User: An isoleucine sits between two cysteines in a loop of my target, a hybrid cluster-associated redox disulfide protein from Hyphomicrobiales. How does my 87-residue minibinder meet it?

Target: MTDPCAVGPDMVLDDLMRTWPATIGVLIRYRMLCIGCPINAFHTVAEACAAHGVDEACFTADLIEAAVGGERADTG

Starting binder: SKDAVDELEDFAKEIGLDKDEEVREIIRDIREFRKVFPDEWKLLAEVIYENLDKLRELKKKAPGAVPAHLKRFIRILGWYVRWKLAS

Co-folded model of the target and the binder:
Amino acid sequence: MTDPCAVGPDMVLDDLMRTWPATIGVLIRYRMLCIGCPINAFHTVAEACAAHGVDEACFTADLIEAAVGGERADTG
Amino acid sequence: SKDAVDELEDFAKEIGLDKDEEVREIIRDIREFRKVFPDEWKLLAEVIYENLDKLRELKKKAPGAVPAHLKRFIRILGWYVRWKLAS
């Protein structure tokens, strides 16, 4: 099981979403889940933040929180 | 006026992805998500409408690229709704 604390700006966004589907909710809230914008299957967290003008540190923290929360729900 | 999941299904049919087994299963799961999580559905529906608008624009410019982009979008939706339904 991949450690959610390993989530970081160099991680490919599609891989992150597949591994921790809870993080998809973060992208939805930030309106970053967008076909036809500059995010594609190979973009990293950092690249997506740059393309959308989003604070990388805040976004990364929210991703980690979502990934951790999703793993806790799995054990219940 | 048409609900977002019905628009998604109609667009998938237009593009020729309505018979894809993975697409059919995920659309079924999205309908279940709408039923179980109606408040969370409101935001997800907005995201679906926005992406369908962008895919329609893509179809005008590069129609050959649309099936792959639509399938990627549907697959991501599937990961999310399946996780929510399982939790």

Advisor: That is target Ile35, and the binder's helices 3 and 4 both touch it. They also cover a hydrophobic patch formed by target Met17, Ile24, Ile28 and Leu33. All structures and binding outcomes here are computer predictions, not measurements. Each mutant is compared with the reference, the best design so far.

User: Binder Leu43 touches target Ile28, Glu50 pairs with Arg31, and Tyr80 covers Ile24, Gly25 and Ile28. What does Leu43Gly + Glu50Arg + Tyr80His do?

Advisor: It ranks worse. Gly43 makes no steady contact, His80 loses Gly25, and Arg50 sits near target Arg31. Thinner packing and charge repulsion probably both contribute.

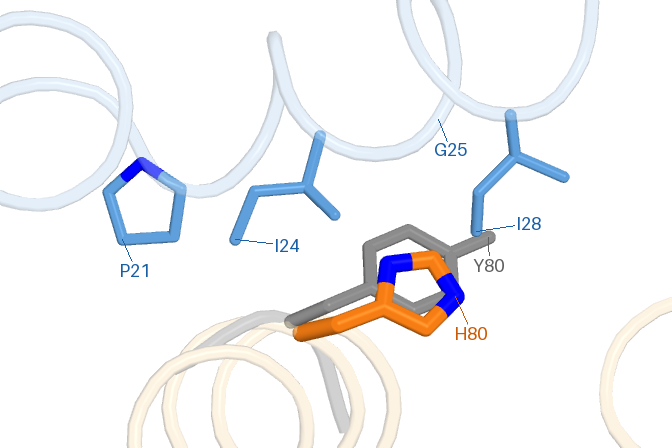
Tyr80His by target Ile24, Gly25 and Ile28, with the old side chain gray, the new orange and target residues blue. Dashes in these pictures mark polar contacts in a single prediction; the description keeps to bonds found in a majority of the models.

User: Binder Arg72 salt-bridges target Asp14 and touches Asn40 and Ala41. What about Leu43Glu + Arg72His?

Advisor: The ranking is about the same, so the reference stays. Glu43 still touches Ile28, while His72 hydrogen-bonds to Asp14 and meets Ile35. The salt bridge appears replaceable.

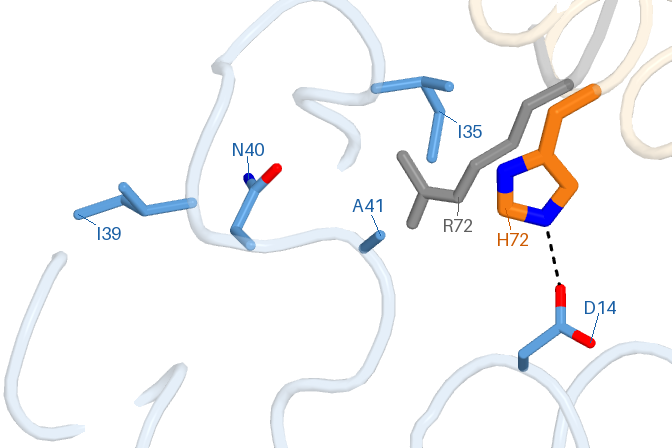
Arg72His with target Asp14, Ile35, Asn40 and Ala41.

User: Binder Trp79 lies on target Met17, Arg18 and Ile24, and Trp83 on Pro21, Ala22 and Gly70. Trp79Ile + Trp83Tyr?

Advisor: Predicted binding is essentially unchanged, and neither is kept. Ile79 touches Pro21 and Ile24, and Tyr83 retains Pro21 and Ala22, which may be enough coverage.

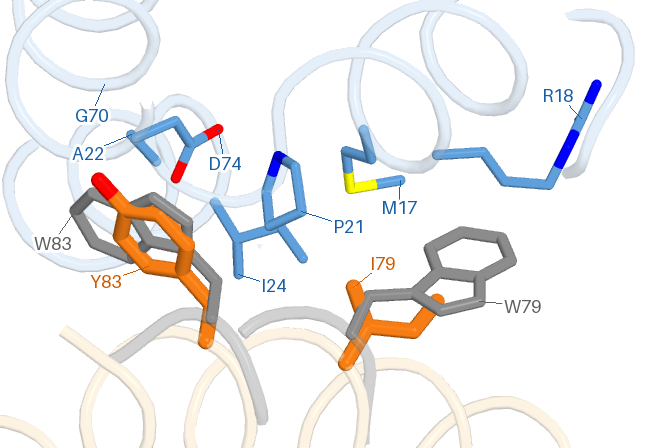
Trp79Ile + Trp83Tyr by target Met17, Arg18, Pro21, Ala22 and Ile24.

User: Binder Val47 touches target Leu33, and Ile76 touches Met17, Ile24 and Leu33. What happens with Val47Glu + Ile76Gln + Tyr80Asp?

Advisor: It ranks far lower, and no reliable bound arrangement emerges. Burying polar and charged groups against the hydrophobic patch likely costs too much lost hydration.

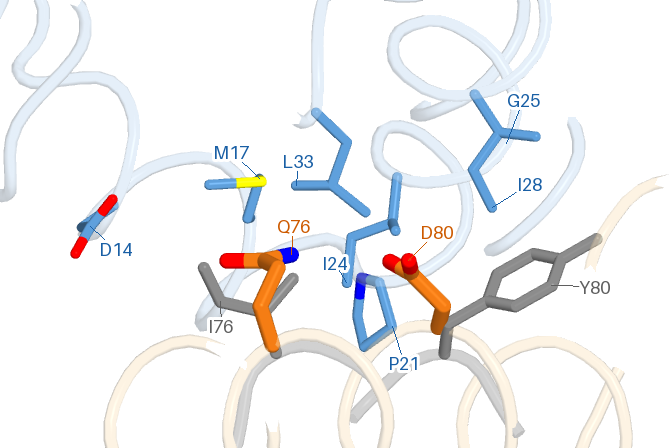
Ile76Gln + Tyr80Asp, laid onto the reference's pose, by target Met17, Ile24, Ile28 and Leu33.

User: Binder Arg34 has no steady target contact, and Arg72 still pairs with target Asp14. How does Arg34Lys + Arg72Glu fare?

Advisor: It outperforms the reference in silico and replaces it. Lys34 stays off the interface, and Glu72 touches Phe42 despite sitting near the like-charged Asp14. Binder Lys54, Leu55 and Ile76 gain Cys37, Gly36 and Ile35, respectively. A closer fit to the loop may outweigh the repulsion, though neither mutation is tested alone.

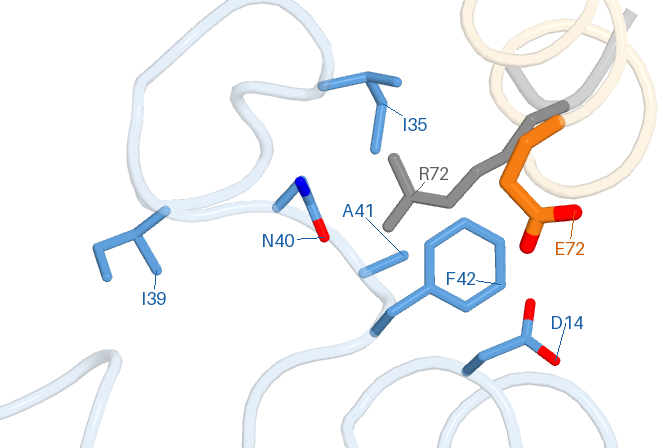
Arg72Glu with target Asp14, Ala41 and Phe42.

User: Binder Leu55 now touches target Gly36, Phe73 touches Ile35, and Trp79 spans Asp14, Met17, Arg18, Pro21 and Ile24. Leu55Tyr + Phe73Tyr + Trp79Phe?

Advisor: That is computed to be strongly unfavorable. Tyr55 shifts to Ile35, Tyr73 to Leu33, and Phe79 keeps only Arg18. Binder Lys54 leaves the cysteine loop, suggesting that the new rings disturb the fit.

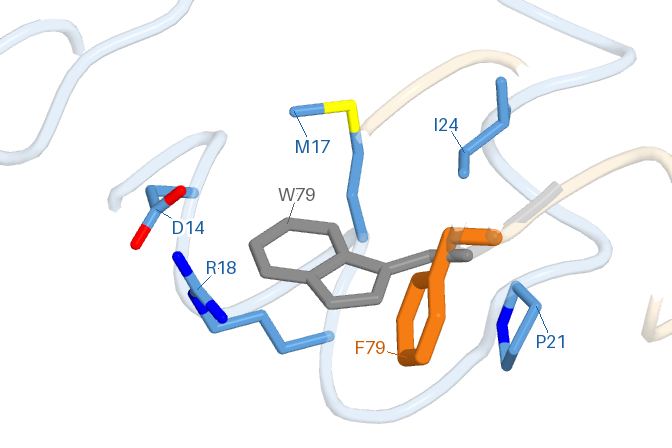
Trp79Phe by target Met17, Arg18, Pro21 and Ile24.

User: Binder Asn51 hydrogen-bonds to the backbone of target Leu33 and Ile35, beside Glu50's bridge to Arg31. What of Glu50Trp + Asn51Val?

Advisor: It ranks much worse. Trp50 touches Cys34 and Val51 touches Ile35, but neither can reproduce those polar bonds, and binder Lys54 loses the loop. Packing seems a poor substitute here.

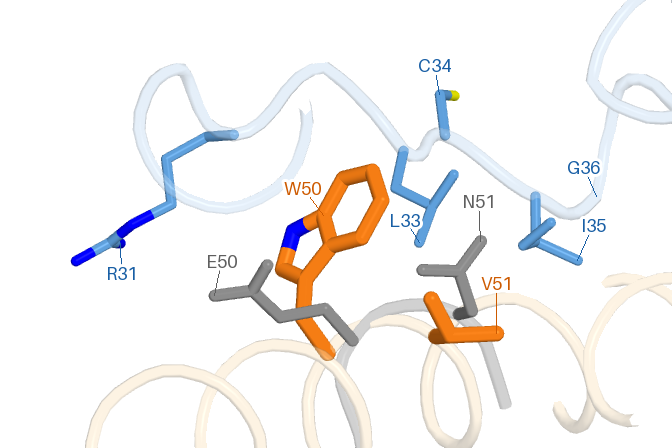
Glu50Trp + Asn51Val by target Arg31, Leu33, Cys34 and Ile35.

User: Binder Glu46 also pairs with target Arg31, while Leu43 rests on Ile28. Leu43Trp + Glu46Gln?

Advisor: The pair is predicted to diminish binding sharply. Neither new residue holds a steady contact, and binder Tyr80 loses Gly25 and Ile28. Glutamine lacks the charge for a salt bridge, and tryptophan may be too bulky.

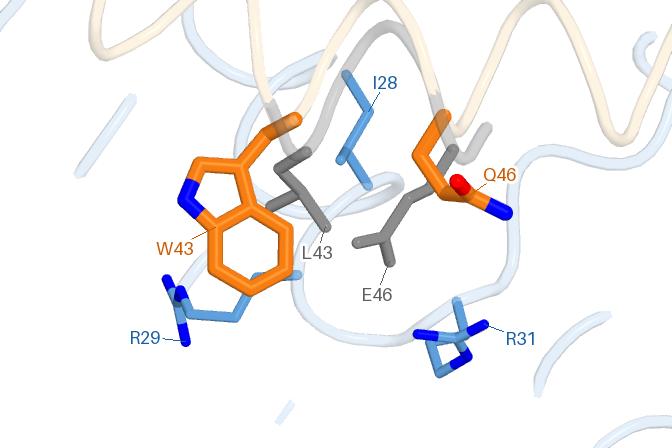
Leu43Trp + Glu46Gln near target Ile28, Arg29 and Arg31.

User: Binder Asn51 bonds to the loop backbone, and Glu72 touches target Phe42 near Asp14. How about Asn51Ile + Glu72Leu?

Advisor: This mutant underperforms in silico. Leu72 keeps Phe42 without the repulsion, but Ile51 merely packs against Cys34, and binder Phe73 loses Ile35. The missing hydrogen bonds are a plausible cause.

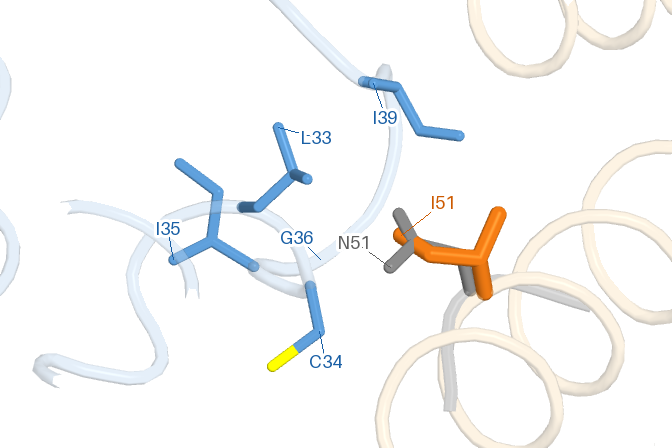
Asn51Ile by target Leu33, Cys34 and Ile35.

User: Binder Leu58 has no steady contact, Phe73 touches target Ile35, and Tyr80 covers Ile24, Gly25 and Ile28. Leu58Val + Phe73Leu + Tyr80Trp?

Advisor: This ranks higher and becomes the reference. Val58 meets Gly36 as binder Leu55 recedes, Leu73 keeps Ile35, and Trp80 adds Ala22. The broad indole may suit the shallow surface around Gly25, but the credit belongs to the combination.

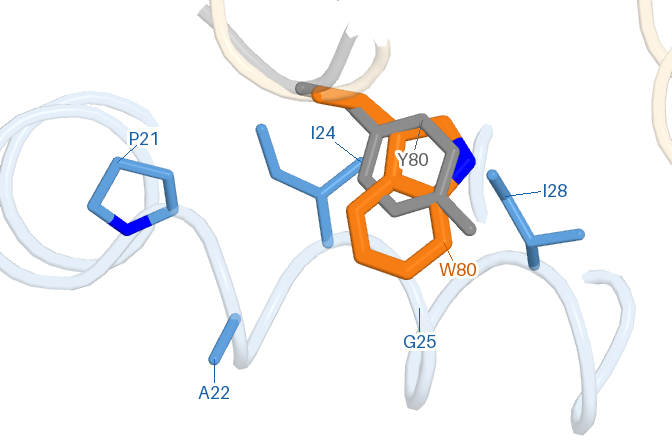
Tyr80Trp over target Ala22, Ile24, Gly25 and Ile28.

User: Binder Val58 touches target Gly36, His69 touches Ile35, and Glu72 now meets Ile35, Ala41 and Phe42. Val58Leu + His69Phe + Glu72His?

Advisor: It falls far lower in the ranking. Leu58 only grazes Gly36, Phe69 moves onto Gly36, and His72 bonds to Asp14 but loses Phe42. Histidine at 72 is tolerated in an earlier mutant, so altered loop packing is the likelier cause.

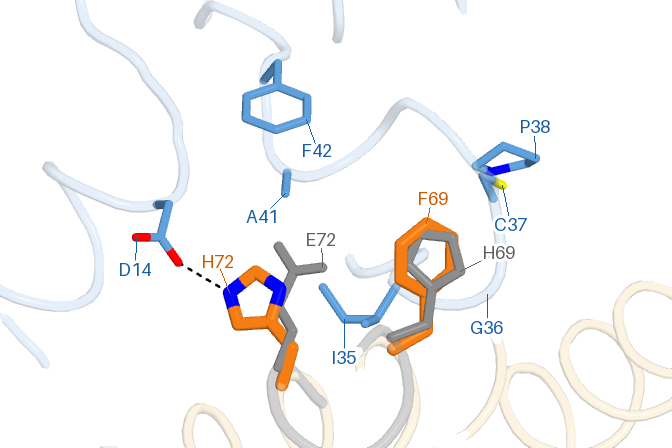
His69Phe + Glu72His by target Asp14, Ile35, Gly36 and Phe42.

User: Binder Ile76 contacts target Met17, Ile24, Leu33 and Ile35, between Glu72 on the loop and Trp79 on Met17, Arg18 and Ile24. Glu72Asp + Ile76Leu + Trp79Ile?

Advisor: These are computed to be highly unfavorable together. Asp72 hardly reaches Ile35, Leu76 loses Ile24 and Leu33, and Ile79 touches Pro21 and Ile24. Since Ile79 is tolerated earlier, reach at 72 or shape at 76 may matter more.

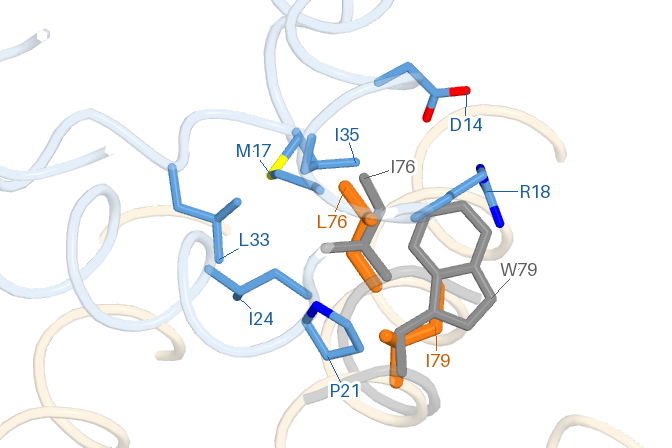
Ile76Leu + Trp79Ile by target Met17, Ile24, Leu33 and Ile35.

User: Binder Glu46 pairs with target Arg31, Lys54 lies along Cys34, Gly36 and Cys37, and Leu55 grazes Gly36. Glu46Ile + Lys54Ala + Leu55Met?

Advisor: The mutant ranks worse. Met55 packs against Gly36, but Ile46 forfeits the salt bridge and Ala54 scarcely reaches the cysteines. Lysine's long carbon chain probably provides useful packing.

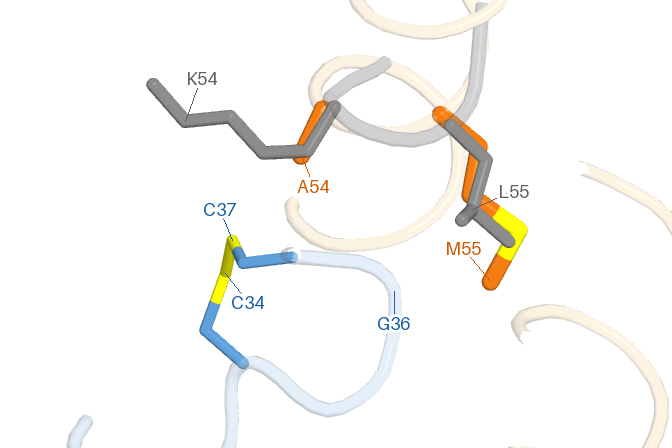
Lys54Ala + Leu55Met by target Cys34, Gly36 and Cys37.

User: Binder Leu43 touches target Ile28 and Arg31, while Ala62, in a loop, has no steady contact. Leu43Glu + Ala62Ser?

Advisor: It ranks level with the reference, which stays. Ser62 remains off the interface, and Glu43 keeps Ile28, presumably through its methylene groups.

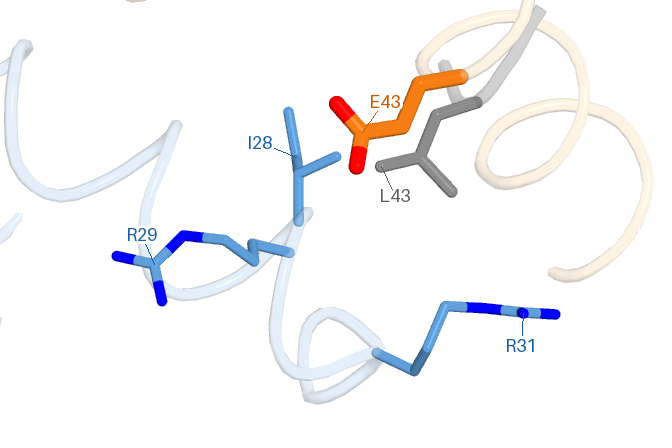
Leu43Glu near target Ile28, Arg29 and Arg31.

User: Binder Glu50 pairs with target Arg31, Glu72 touches Ile35, Ala41 and Phe42, and Leu73 touches Ile35. Glu50Leu + Glu72Leu + Leu73Val?

Advisor: It underperforms badly in silico. Leu50 trades the salt bridge for contact with Cys34, and Leu72 and Val73 touch only Ile35. Losing both the charge pair and wider loop coverage could explain it.

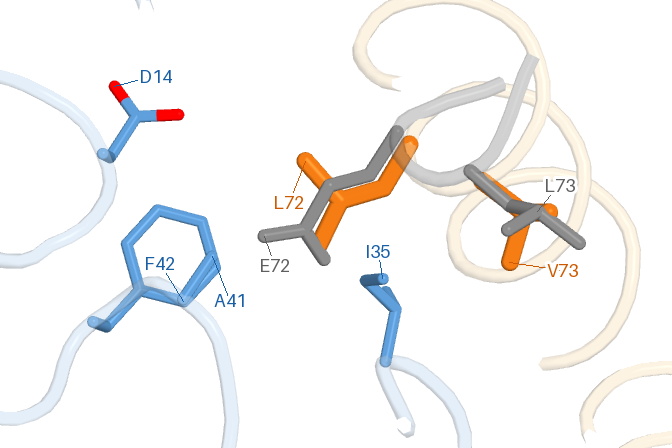
Glu72Leu + Leu73Val by target Ile35, Ala41 and Phe42.

User: With binder Leu43 on target Ile28 and Arg31, and Asn51 bonded to the loop backbone, what does Leu43Pro + Asn51Leu do?

Advisor: It is predicted to diminish binding greatly. Pro43 only brushes Ile28, Leu51 touches Leu33 and Ile35 without hydrogen bonds, and binder Lys54 loses Gly36 and Cys37. Proline may also strain the helix.

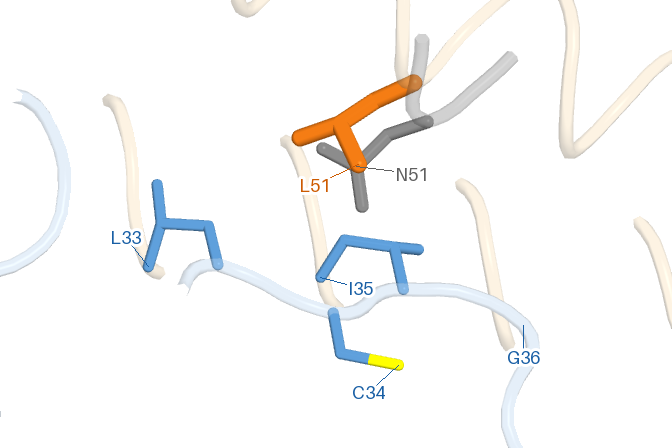
Asn51Leu by target Leu33, Cys34, Ile35 and Gly36.

User: Binder Leu43 has those same contacts, and Leu55 grazes target Gly36. Leu43Gln + Leu55Phe?

Advisor: This ranks much lower. Gln43 hardly touches Ile28, and Phe55 packs against Ile35 and Gly36 while binder Val58 loses Gly36. The similarly sized glutamate is tolerated at 43, so crowding by the ring is a reasonable suspicion.

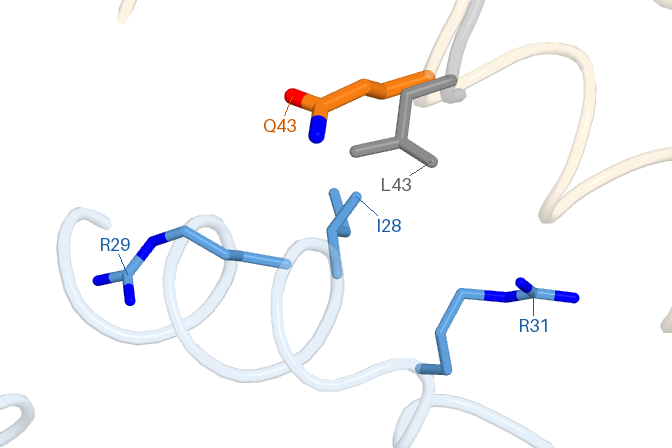
Leu43Gln near target Ile28, Arg29 and Arg31.

User: Which design is best overall, and what does this target want?

Advisor: The best carries Arg34Lys + Leu58Val + Arg72Glu + Phe73Leu + Tyr80Trp. It ranks better than the start, with a confidently predicted interface.

Final binder: SKDAVDELEDFAKEIGLDKDEEVREIIRDIREFKKVFPDEWKLLAEVIYENLDKLREVKKKAPGAVPAHLKELIRILGWWVRWKLAS

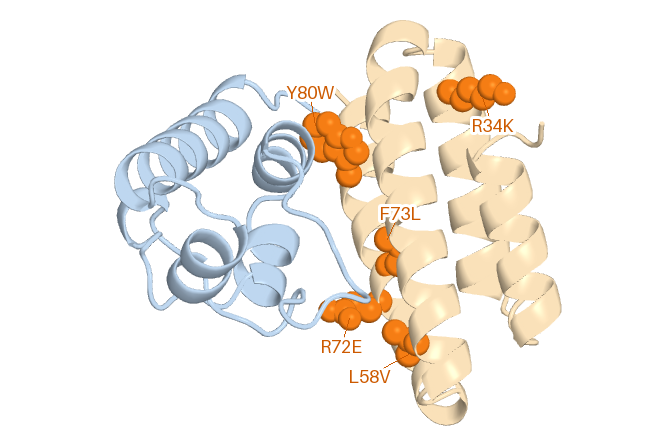
The final complex, target pale blue and binder pale orange, with side chains that differ from the start as orange spheres.

Advisor: The predictions favor hydrophobic binder residues over the target's Met17, Ile24, Ile28 and Leu33: Val47, a β-branched Ile76 and a broad Trp80. Along the cysteine loop they favor Asn51 for backbone hydrogen bonds, a long Lys54, and aliphatic Val58 and Leu73. Glu46 and Glu50 supply the charge that complements target Arg31. Binder position 72 need not pair with Asp14, and 43, 79 and 83 accept some substitutions.

Because mutations always come in groups, individual roles remain inferences. Still, the predictions argue against polar groups on the central patch, aromatic rings at 55, removing either acid beside target Arg31, and trading binder Asn51's hydrogen bonds for hydrophobic contact.